The target is a bacterial surface antigen domain-containing protein.

Target sequence: MQFQFLRPTTALCILLGGICQPAQALELRWLQYSPVRYFTDKDWDMMKETARQLLNSGKDGDSATWENPESGNQGSLRALSTIEKGGTTCREAEITNQAKKRSGTSRFIFCRQADGTWKISR

Starting nanobody, numbered sequentially along the chain: QVQLQESGGGLVQPGGSLRLSCAASGYISSNDVLNWVRQAPGEGREWVSGIWVRGGLIYYADSVKGRFTIARDNVKNTLYLLMDSLKSDDTAVYYCARVVFDTEDDDFTYYWGQGTQVTVSS

Folding the sequences together gives this model.
């Protein structure tokens, strides 16, 4: 079944027999084209481990990559900034993932937990 | 049958805060995406935020970034939306939505809650 992709979030009035189509309030492109929908369990594990190593030991500006030859999927992570506040370390990272000729880049803030793990915050 | 039930809406002044909850009854797959979507009077539905159950990747619409926070409690099977710095433009019915992908057809389906009203007025 085809997905109907709605055009960008700016207001667009399209006249069709005197009907003005309202601005598109729902943009699902990130969901429909997100490469992580095609990740195997091993892909997720490789991305998480790559993130853990980079966030634990990398400096701002450092990058790390992973490739899964079984799936053909891959990703890269880049540490952007670090904030220490009230005994909590949070780091912004840019993550680019690639699967089935789809690619997506997003920024996340990871905050270190009491058990030493990292959890995505805002 | 998974049922989604939102709660926590109400009347609040501009600049105020609310926490919405979405209790899920039944099984939520690790491959699902859980979302908040809103609909203002006379408008189409607008995607607000989403979280991949697998891996916890979090995404926001530009209109709410920095003000809203999505979170999930896996033990309680509950999705949250923490809304800060509310504006009159945030007035809408807020829906919890579960997205399930059909990998064979490259298609997906929304399962909707009943909605909870949020009204921001002075």
């Amino acid at each position: 079944m085809q997905f109907q992709f709605l055009r960008p979030t700016t207001a667009l009035c399209i006249l069709l027999g005197g009907i003005c189509q309202p601005a598109q309030a729902l943009e699902l492109r990130w969901l429909q084209y997100s490469p992580v929908r095609y990740f195997t369990d091993k892909d997720w594990d490789m991305m998480k481990e790559t993130a853990r190593q980079l966030l634990n030991s990398g400096k701002d500006g450092d990058s790390a990559t992973w490739e899964n030859p079984e799936s053909g999927n891959q990703g890269s992570l880049r540490a952007l900034s670090t904030i220490e506040k009230g005994g909590t370390t949070c780091r912004e990272a840019e993550i680019t993932n690639q699967a089935k000729k789809r690619s997506g880049t997003s920024r996340f803030i990871f905050c270190r937990q009491a058990d030493g793990t990292w959890k995505i915050s805002r | 049958q998974v049922q989604l039930q939102e709660s926590g809406g109400g009347l609040v002044q501009p600049g105020g805060s609310l926490r919405l909850s979405c209790a899920a009854s039944g099984y939520i797959s690790s491959n699902d995406v859980l979302n908040w979507v809103r609909q203002a009077p006379g408008e189409g539905r607008e995607w607000v935020s989403g979280i991949w159950v697998r891996g916890g990747l979090i995404y926001y619409a530009d209109s709410v970034k920095g003000r809203f926070t999505i979170a999930r409690d896996n033990v309680k099977n509950t999705l949250y939306l923490l809304m800060d710095s509310l504006k009159s433009d945030d007035t809408a019915v807020y829906y919890c939505a579960r997205v399930v992908f059909d990998t064979e057809d490259d298609d997906f389906t929304y399962y909707w809650g009943q909605g909870t009203q949020v009204t921001v007025s002075s």

All structures and changes in binding described here are predictions of a computational model, not experimental observations.

The first trial makes the mutation W52F in CDR2, where the binder's tryptophan rests against target residues W30, L31, V36 and R37. Computed binding goes down, and the starting nanobody remains the running best. The phenylalanine keeps the target's W30 and V36 and reaches W44, but loses L31 and R37 as the binder shifts position. The smaller ring probably cannot cover this patch as the broad indole does.

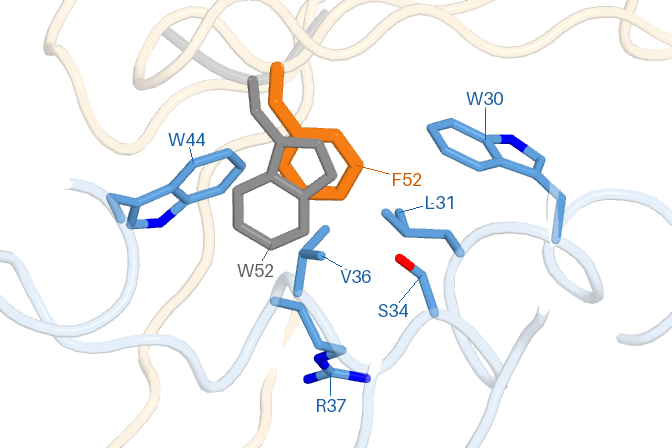
W52F among target W30, L31, V36, R37 and W44, with the old side chain in gray, the new one in orange and target residues in blue. In every panel, a dashed line is a polar contact in that particular model; the text counts only contacts that most of the models share.

In CDR3, D106R replaces an aspartate that forms a salt bridge with target R37 and a hydrogen bond to target Y38. The mutation is predicted to be severely damaging. The model can no longer place the binder with confidence, plausibly because a positive side chain now faces the target's arginine, turning attraction into repulsion.

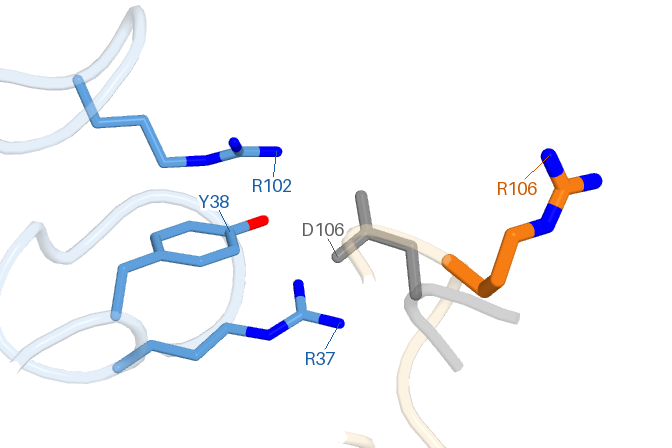
D106R beside target R37, Y38 and R102.

The next trial, N35L, alters a CDR1 asparagine that only grazes target W30. It is predicted to boost binding, and the variant becomes the running best. Leucine lies more fully against that tryptophan, which suggests that, with these neighbors, a nonpolar side chain makes better use of the aromatic surface.

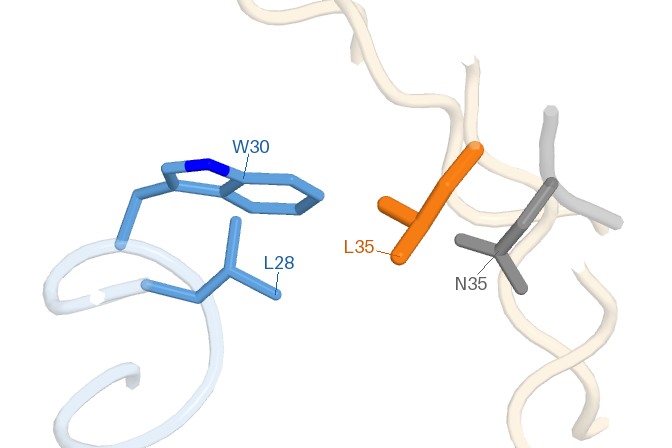
N35L near target L28 and W30.

S30G+V33A+F108V shortens three binder side chains at once. In CDR1, S30 has no consistent partner and V33 lies against target W30 and L31; in CDR3, the binder's F108 meets target L31, Q32 and R37. Computed binding goes up, and all three mutations are carried forward.

The new residues touch the target only lightly: G30 at W44, A33 at L31 and V108 at R37. The gains appear elsewhere. Binder N31 now hydrogen bonds to target W44 and to the backbone of target R37, binder L35 reaches target L28, and binder R54 is no longer close to the like charge of target K48. Removing bulk may let the loops settle more favorably, although no one mutation can be given the credit.

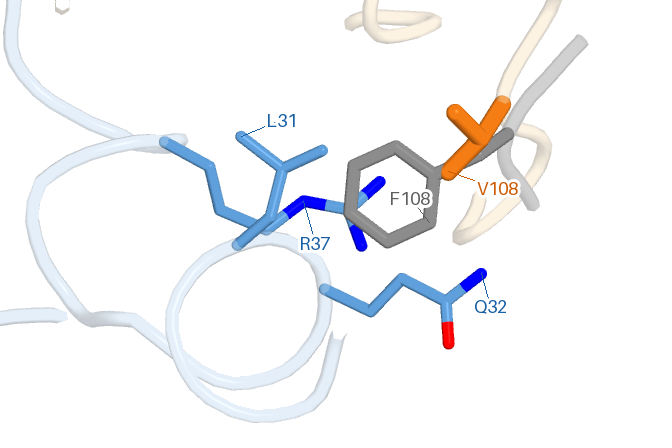
The binder's F108V mutation beside target L31, Q32 and R37.

L57I changes a CDR2 leucine that sits on a hydrophobic cluster formed by the target's W44, M47 and F108. By the model, this variant is much less likely to bind, and it is set aside. Isoleucine keeps those partners and adds target I120, while binder R54 loses a hydrogen bond to the backbone of target D41. These contacts hardly explain so large an effect, but branching nearer the backbone may fit the site less comfortably.

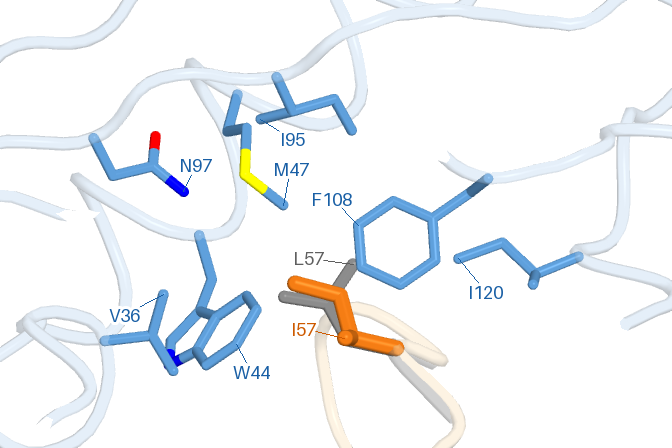
L57I among target W44, M47, F108 and I120.

L35N restores the original asparagine in CDR1, removing a leucine that by now contacts target L28, W30 and L31. The reversal is predicted to be advantageous and gives a new running best. Asparagine retains only target L28, and binder W52 and D106 each give up a contact. However, binder A33 settles against target L31, and binder N31 gains both packing with target W44 and a hydrogen bond to the backbone of target V36. Since leucine is favored before the triple mutation and asparagine after it, the preference at position 35 seems to depend on the surrounding residues.

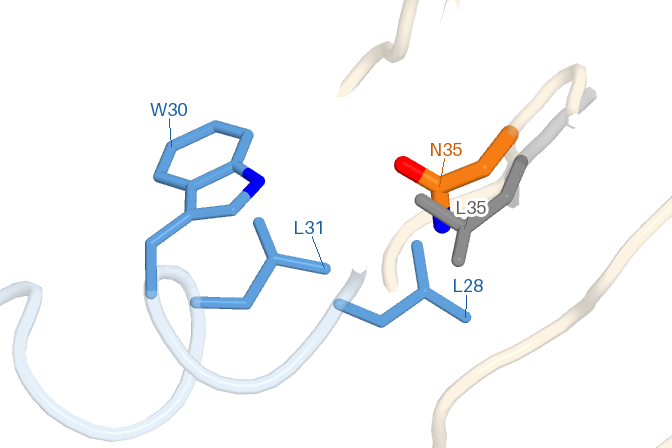
L35N near target L28, W30 and L31.

With L57W, a tryptophan takes the place of the leucine lying on target W44, M47 and F108. Computed binding goes down sharply, so leucine stays. The indole also reaches target I95 and I120, but binder N31 loses its hydrogen bonds to target V36, R37 and W44. A larger residue can apparently gain contacts locally while disturbing them elsewhere. Together with L57I, this suggests that the site selects for shape as well as hydrophobicity.

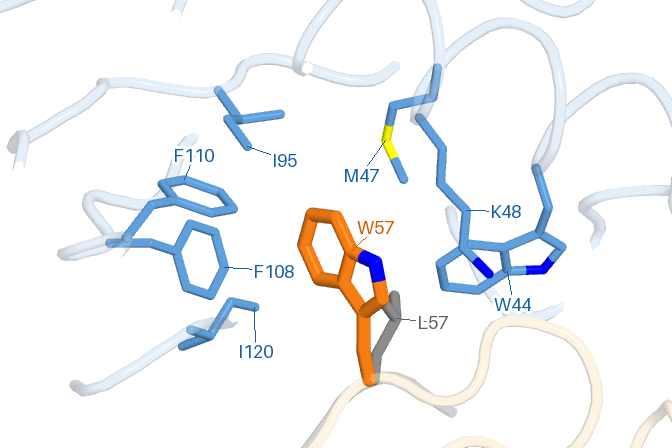
L57W among target W44, M47, I95, F108 and I120, with the old binder superimposed on the new pose.

The following trial combines N31P+T103V+D106W. Binder N31 hydrogen bonds to target W44 and the backbone of V36 and R37, while in CDR3, T103 leans on target Y38 and D106 hydrogen bonds to it. The combination is predicted to diminish binding greatly, and no reliable complex emerges. Proline lacks the side-chain amide of asparagine and tryptophan lacks the carboxylate of aspartate, so two polar attachments are probably lost together. The share of each mutation cannot be separated here.

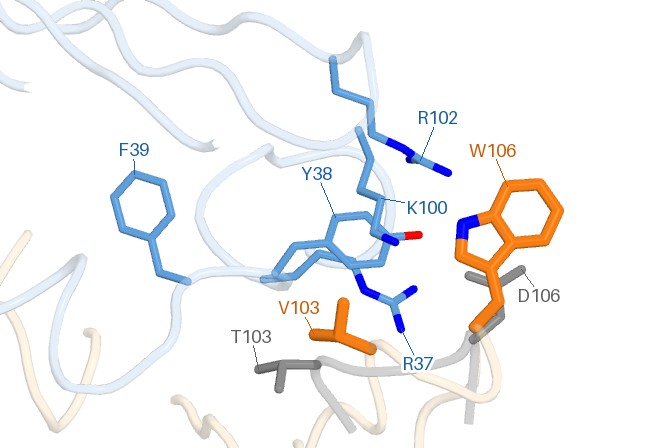
D106W and T103V near target R37, Y38 and F39, with the variant superimposed on the earlier design's pose.

R54Y+G56N+D106N spans CDR2 and CDR3. Binder R54 forms a salt bridge with target D41, lies against W44 and hydrogen bonds through its backbone to K48. Binder G56 brushes target I120, and D106 bonds to target Y38. The variant is far less likely to bind, by the model, which finds no dependable placement for it. Removing the charges that complement target D41 and R37 is a plausible cause, though replacing the glycine may also strain the loop.

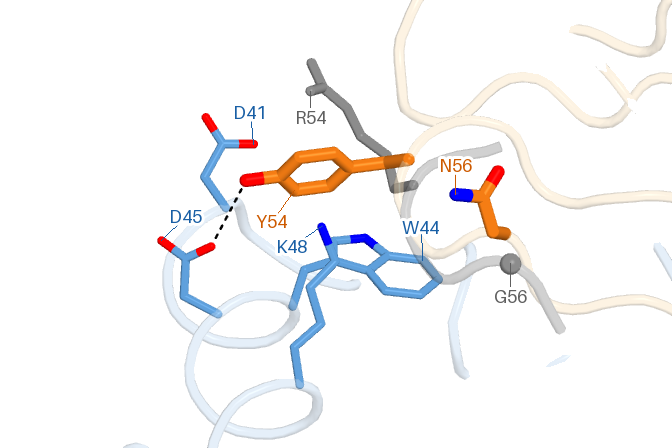
R54Y and G56N beside target D41, W44, D45 and K48.

A33D substitutes aspartate for the CDR1 alanine that rests on target L31. This is predicted to be highly damaging. The bound arrangement becomes too uncertain to show new contacts. A likely reason is that a carboxylate pressed against leucine must shed water without gaining a polar partner in return.

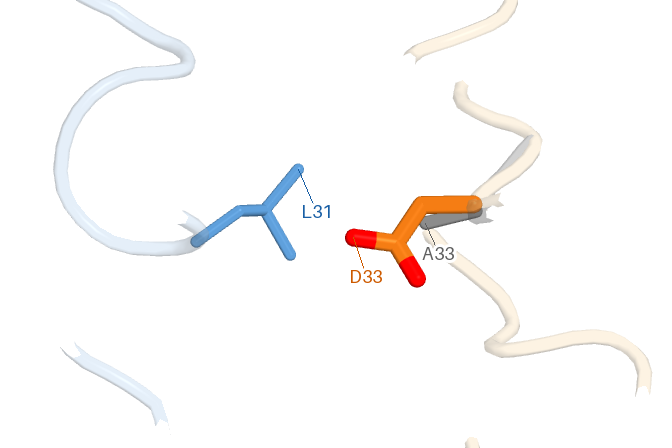
A33D next to target L31, with the variant superimposed on the earlier design's pose.

T103L acts on the CDR3 threonine that lies against target Y38. Computed binding goes down steeply. Leucine still meets that tyrosine, and binder Y59 gains target S106, but binder N31 loses its packing with target W44 and its hydrogen bond to the backbone of target V36. The local contacts do not account for the loss; the longer side chain may nudge the binder enough to loosen CDR1.

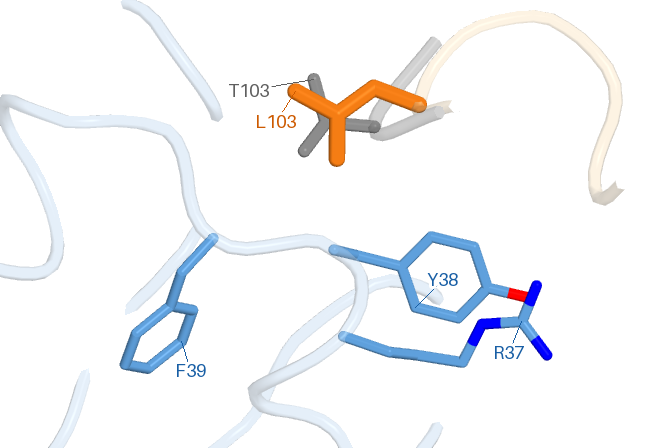
T103L beside target R37, Y38 and F39.

In CDR2, G56Y adds an aromatic ring where glycine makes only glancing contact with target I120. The mutation is predicted to diminish binding and is not kept. Tyrosine merely skims target K48 and I120, and although binder W52 and Y60 gain contacts, binder N31 no longer packs against target W44. The ring seems to offer too little in exchange for the conformational freedom of glycine.

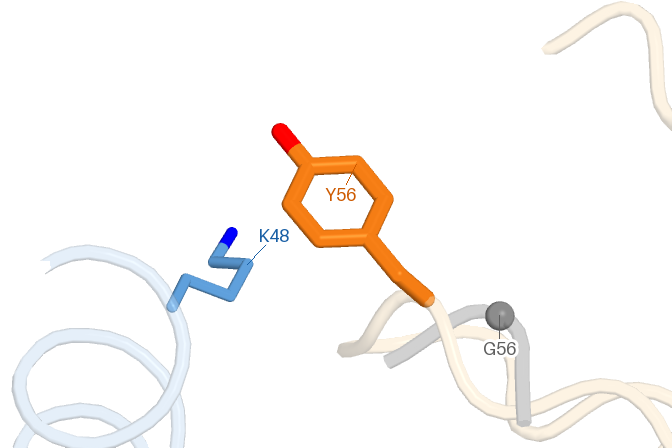
G56Y near target K48.

W52F+R54S+V108G trims three binder residues: W52, which covers target L31, V36, R37 and W44; R54, which pairs with target D41; and V108, which touches target Q32. Together they are predicted to be very damaging. The binder shifts, and while F52 finds a broad set of partners, S54 has no salt bridge and G108 only grazes target R37. Binder N31 also loses its hydrogen bonds to the target backbone. The lost polar interactions may outweigh the new packing, but the trial does not single out one mutation.

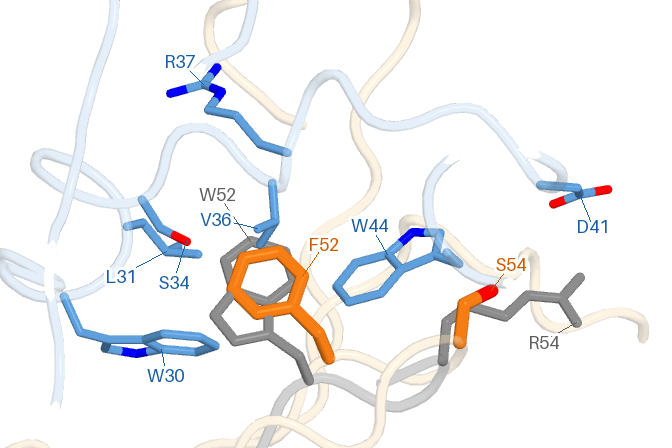
W52F and R54S among target W30, L31, V36, R37, D41 and W44.

N31P+G55H+D105G makes one mutation in each CDR. Binder N31 bonds to target V36, R37 and W44, G55 lightly touches target W44, M47, K48 and I120, and D105 hydrogen bonds through its backbone to target R37. Computed binding goes down by a wide margin. H55 gains a hydrogen bond to target D41, and G105 preserves the backbone bond, which needs no side chain. P31, however, is left with only a faint contact to target R37, and binder R54 and L57 each lose part of their hold. Both the missing amide and crowding by histidine could contribute.

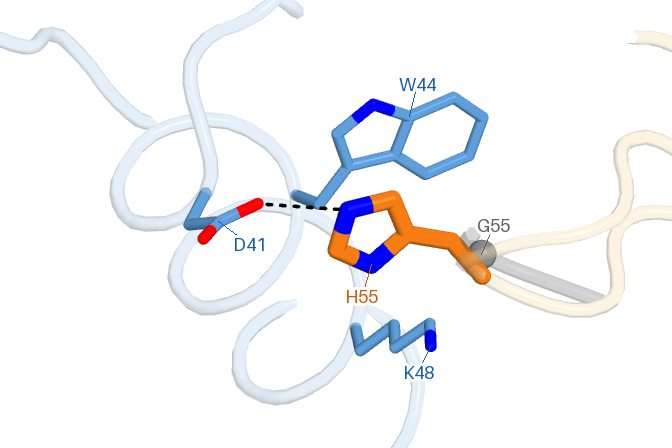
G55H beside target D41, W44 and K48, with the old binder superimposed on the new pose.

N31F+G55A+Y59I varies the same asparagine and glycine along with binder Y59, whose ring lies against the target's W30 and F108. The model rates this variant much less likely to bind and cannot settle on a trustworthy complex. Phenylalanine cannot supply the side-chain hydrogen bonds of asparagine, isoleucine lacks the flat face of tyrosine, and alanine adds a methyl close to the target surface. Any of these could be responsible.

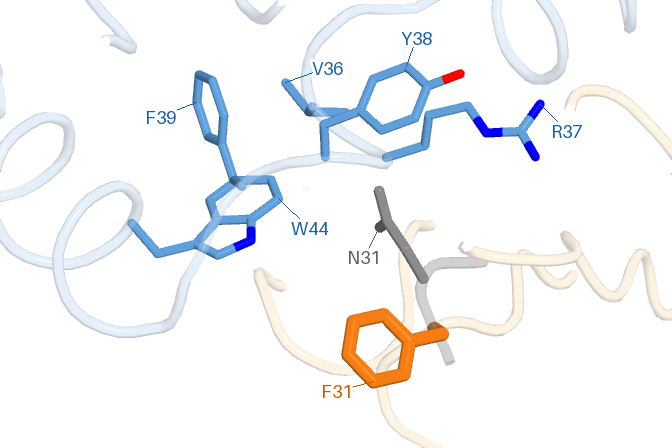
N31F among target V36, R37, Y38, F39 and W44.

Y59F+V99W+Y110N again changes the tyrosine on target W30 and F108, now with two CDR3 residues. Binder V99 contacts target L28 and L31, while Y110 rests on target A25 and L28 and hydrogen bonds to Q32. The set is predicted to diminish binding severely, leaving the binder's position in doubt. Tryptophan may overfill the space at 99 and asparagine may leave a gap at 110. Whether the hydroxyl of Y59 matters remains unresolved.

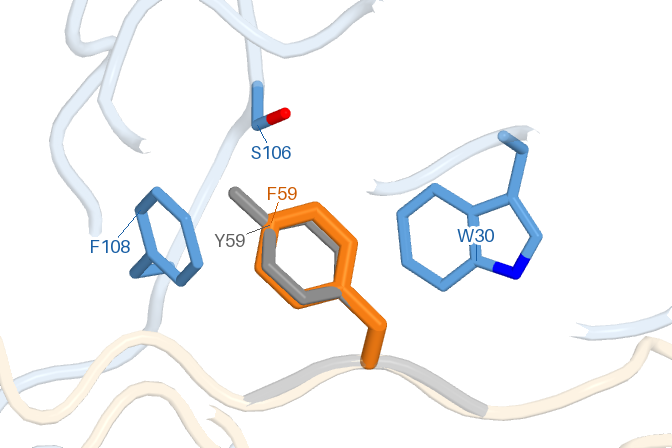
Y59F near target W30, S106 and F108, with the variant superimposed on the earlier design's pose.

D106W is then tried alone, replacing the aspartate that hydrogen bonds to target Y38. It is predicted to be strongly damaging, and no confident bound structure results. This mutation is therefore enough to produce a loss like that of the earlier combination containing it. As arginine also fares badly here, the site probably favors a short, acidic side chain beside target R37 and Y38.

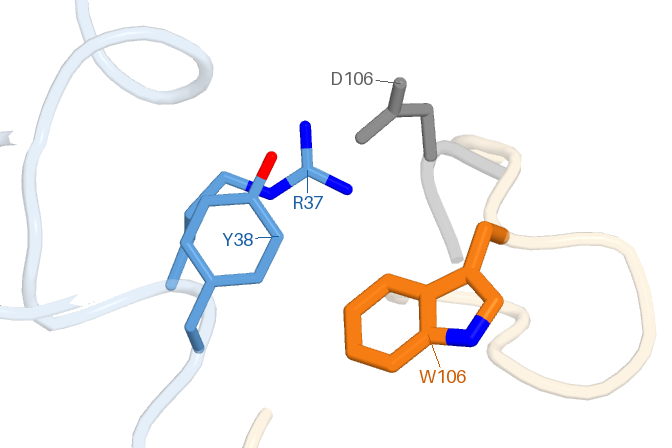
D106W beside target R37 and Y38, with the variant superimposed on the earlier design's pose.

I58N exchanges the CDR2 isoleucine that lies against target I120 for a polar residue of similar size. Computed binding goes down, leaving the running best unchanged. Asparagine makes only light contact with the target's F108, I120 and S121. The loss of a snug hydrophobic pairing is the likely cause, and a new contact between binder T69 and target R122 does not appear to compensate.

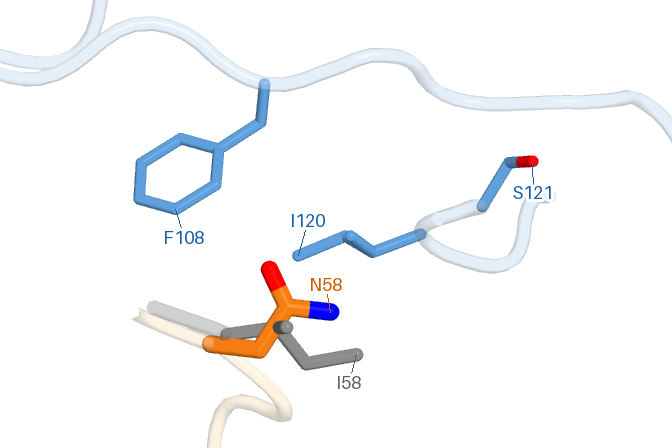
I58N near target F108, I120 and S121.

The best design overall is the one obtained after L35N. It differs from the starting nanobody by S30G+V33A+F108V, and its predicted binding is far better.

Its sequence is: QVQLQESGGGLVQPGGSLRLSCAASGYISGNDALNWVRQAPGEGREWVSGIWVRGGLIYYADSVKGRFTIARDNVKNTLYLLMDSLKSDDTAVYYCARVVFDTEDDDVTYYWGQGTQVTVSS

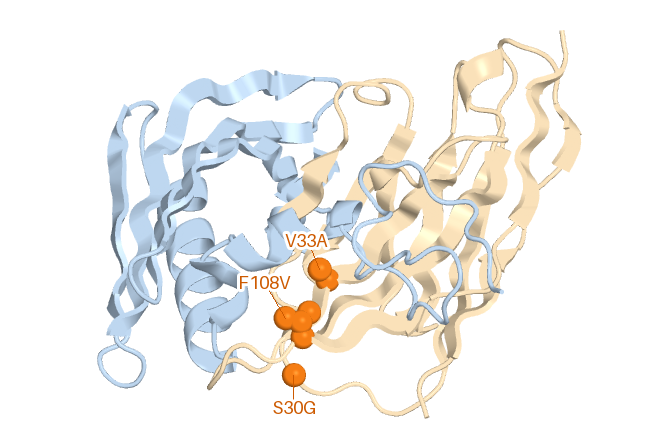
The whole final complex, with the target in pale blue, the binder in pale orange and the side chains that differ from the start as orange spheres.

The predictions favor a binder that covers this target's hydrophobic surface with side chains of well-matched shape. In CDR2, that means tryptophan at 52 over target L31, V36, R37 and W44, leucine at 57 on target W44, M47 and F108, and isoleucine at 58 against target I120. Binder Y59, V99 and Y110 extend the packing toward target W30 and L28, although they are varied only in combinations. Binder F101 and framework residues V37, W47 and W112 add further contacts, and binder R45 forms a salt bridge with target E27, but none of these is tested.

Around this packing, the model favors specific polar partners: aspartate at binder position 106 and a compact threonine at 103 beside target Y38 and, on the evidence of combined mutations, arginine at 54 opposite target D41 and asparagine at 31. That asparagine bonds to target W44 and the backbone of V36 and R37, and its contacts erode in many of the less favored variants. Small residues at binder positions 30, 33 and 108, taken together, appear to let those bonds form, while the choice at 35 depends on context. The predictions argue against a negative charge facing target L31, a positive or bulky residue at binder position 106, a polar replacement at 58, and added bulk at 56, 57 or 103, even when the larger side chain touches more of the target.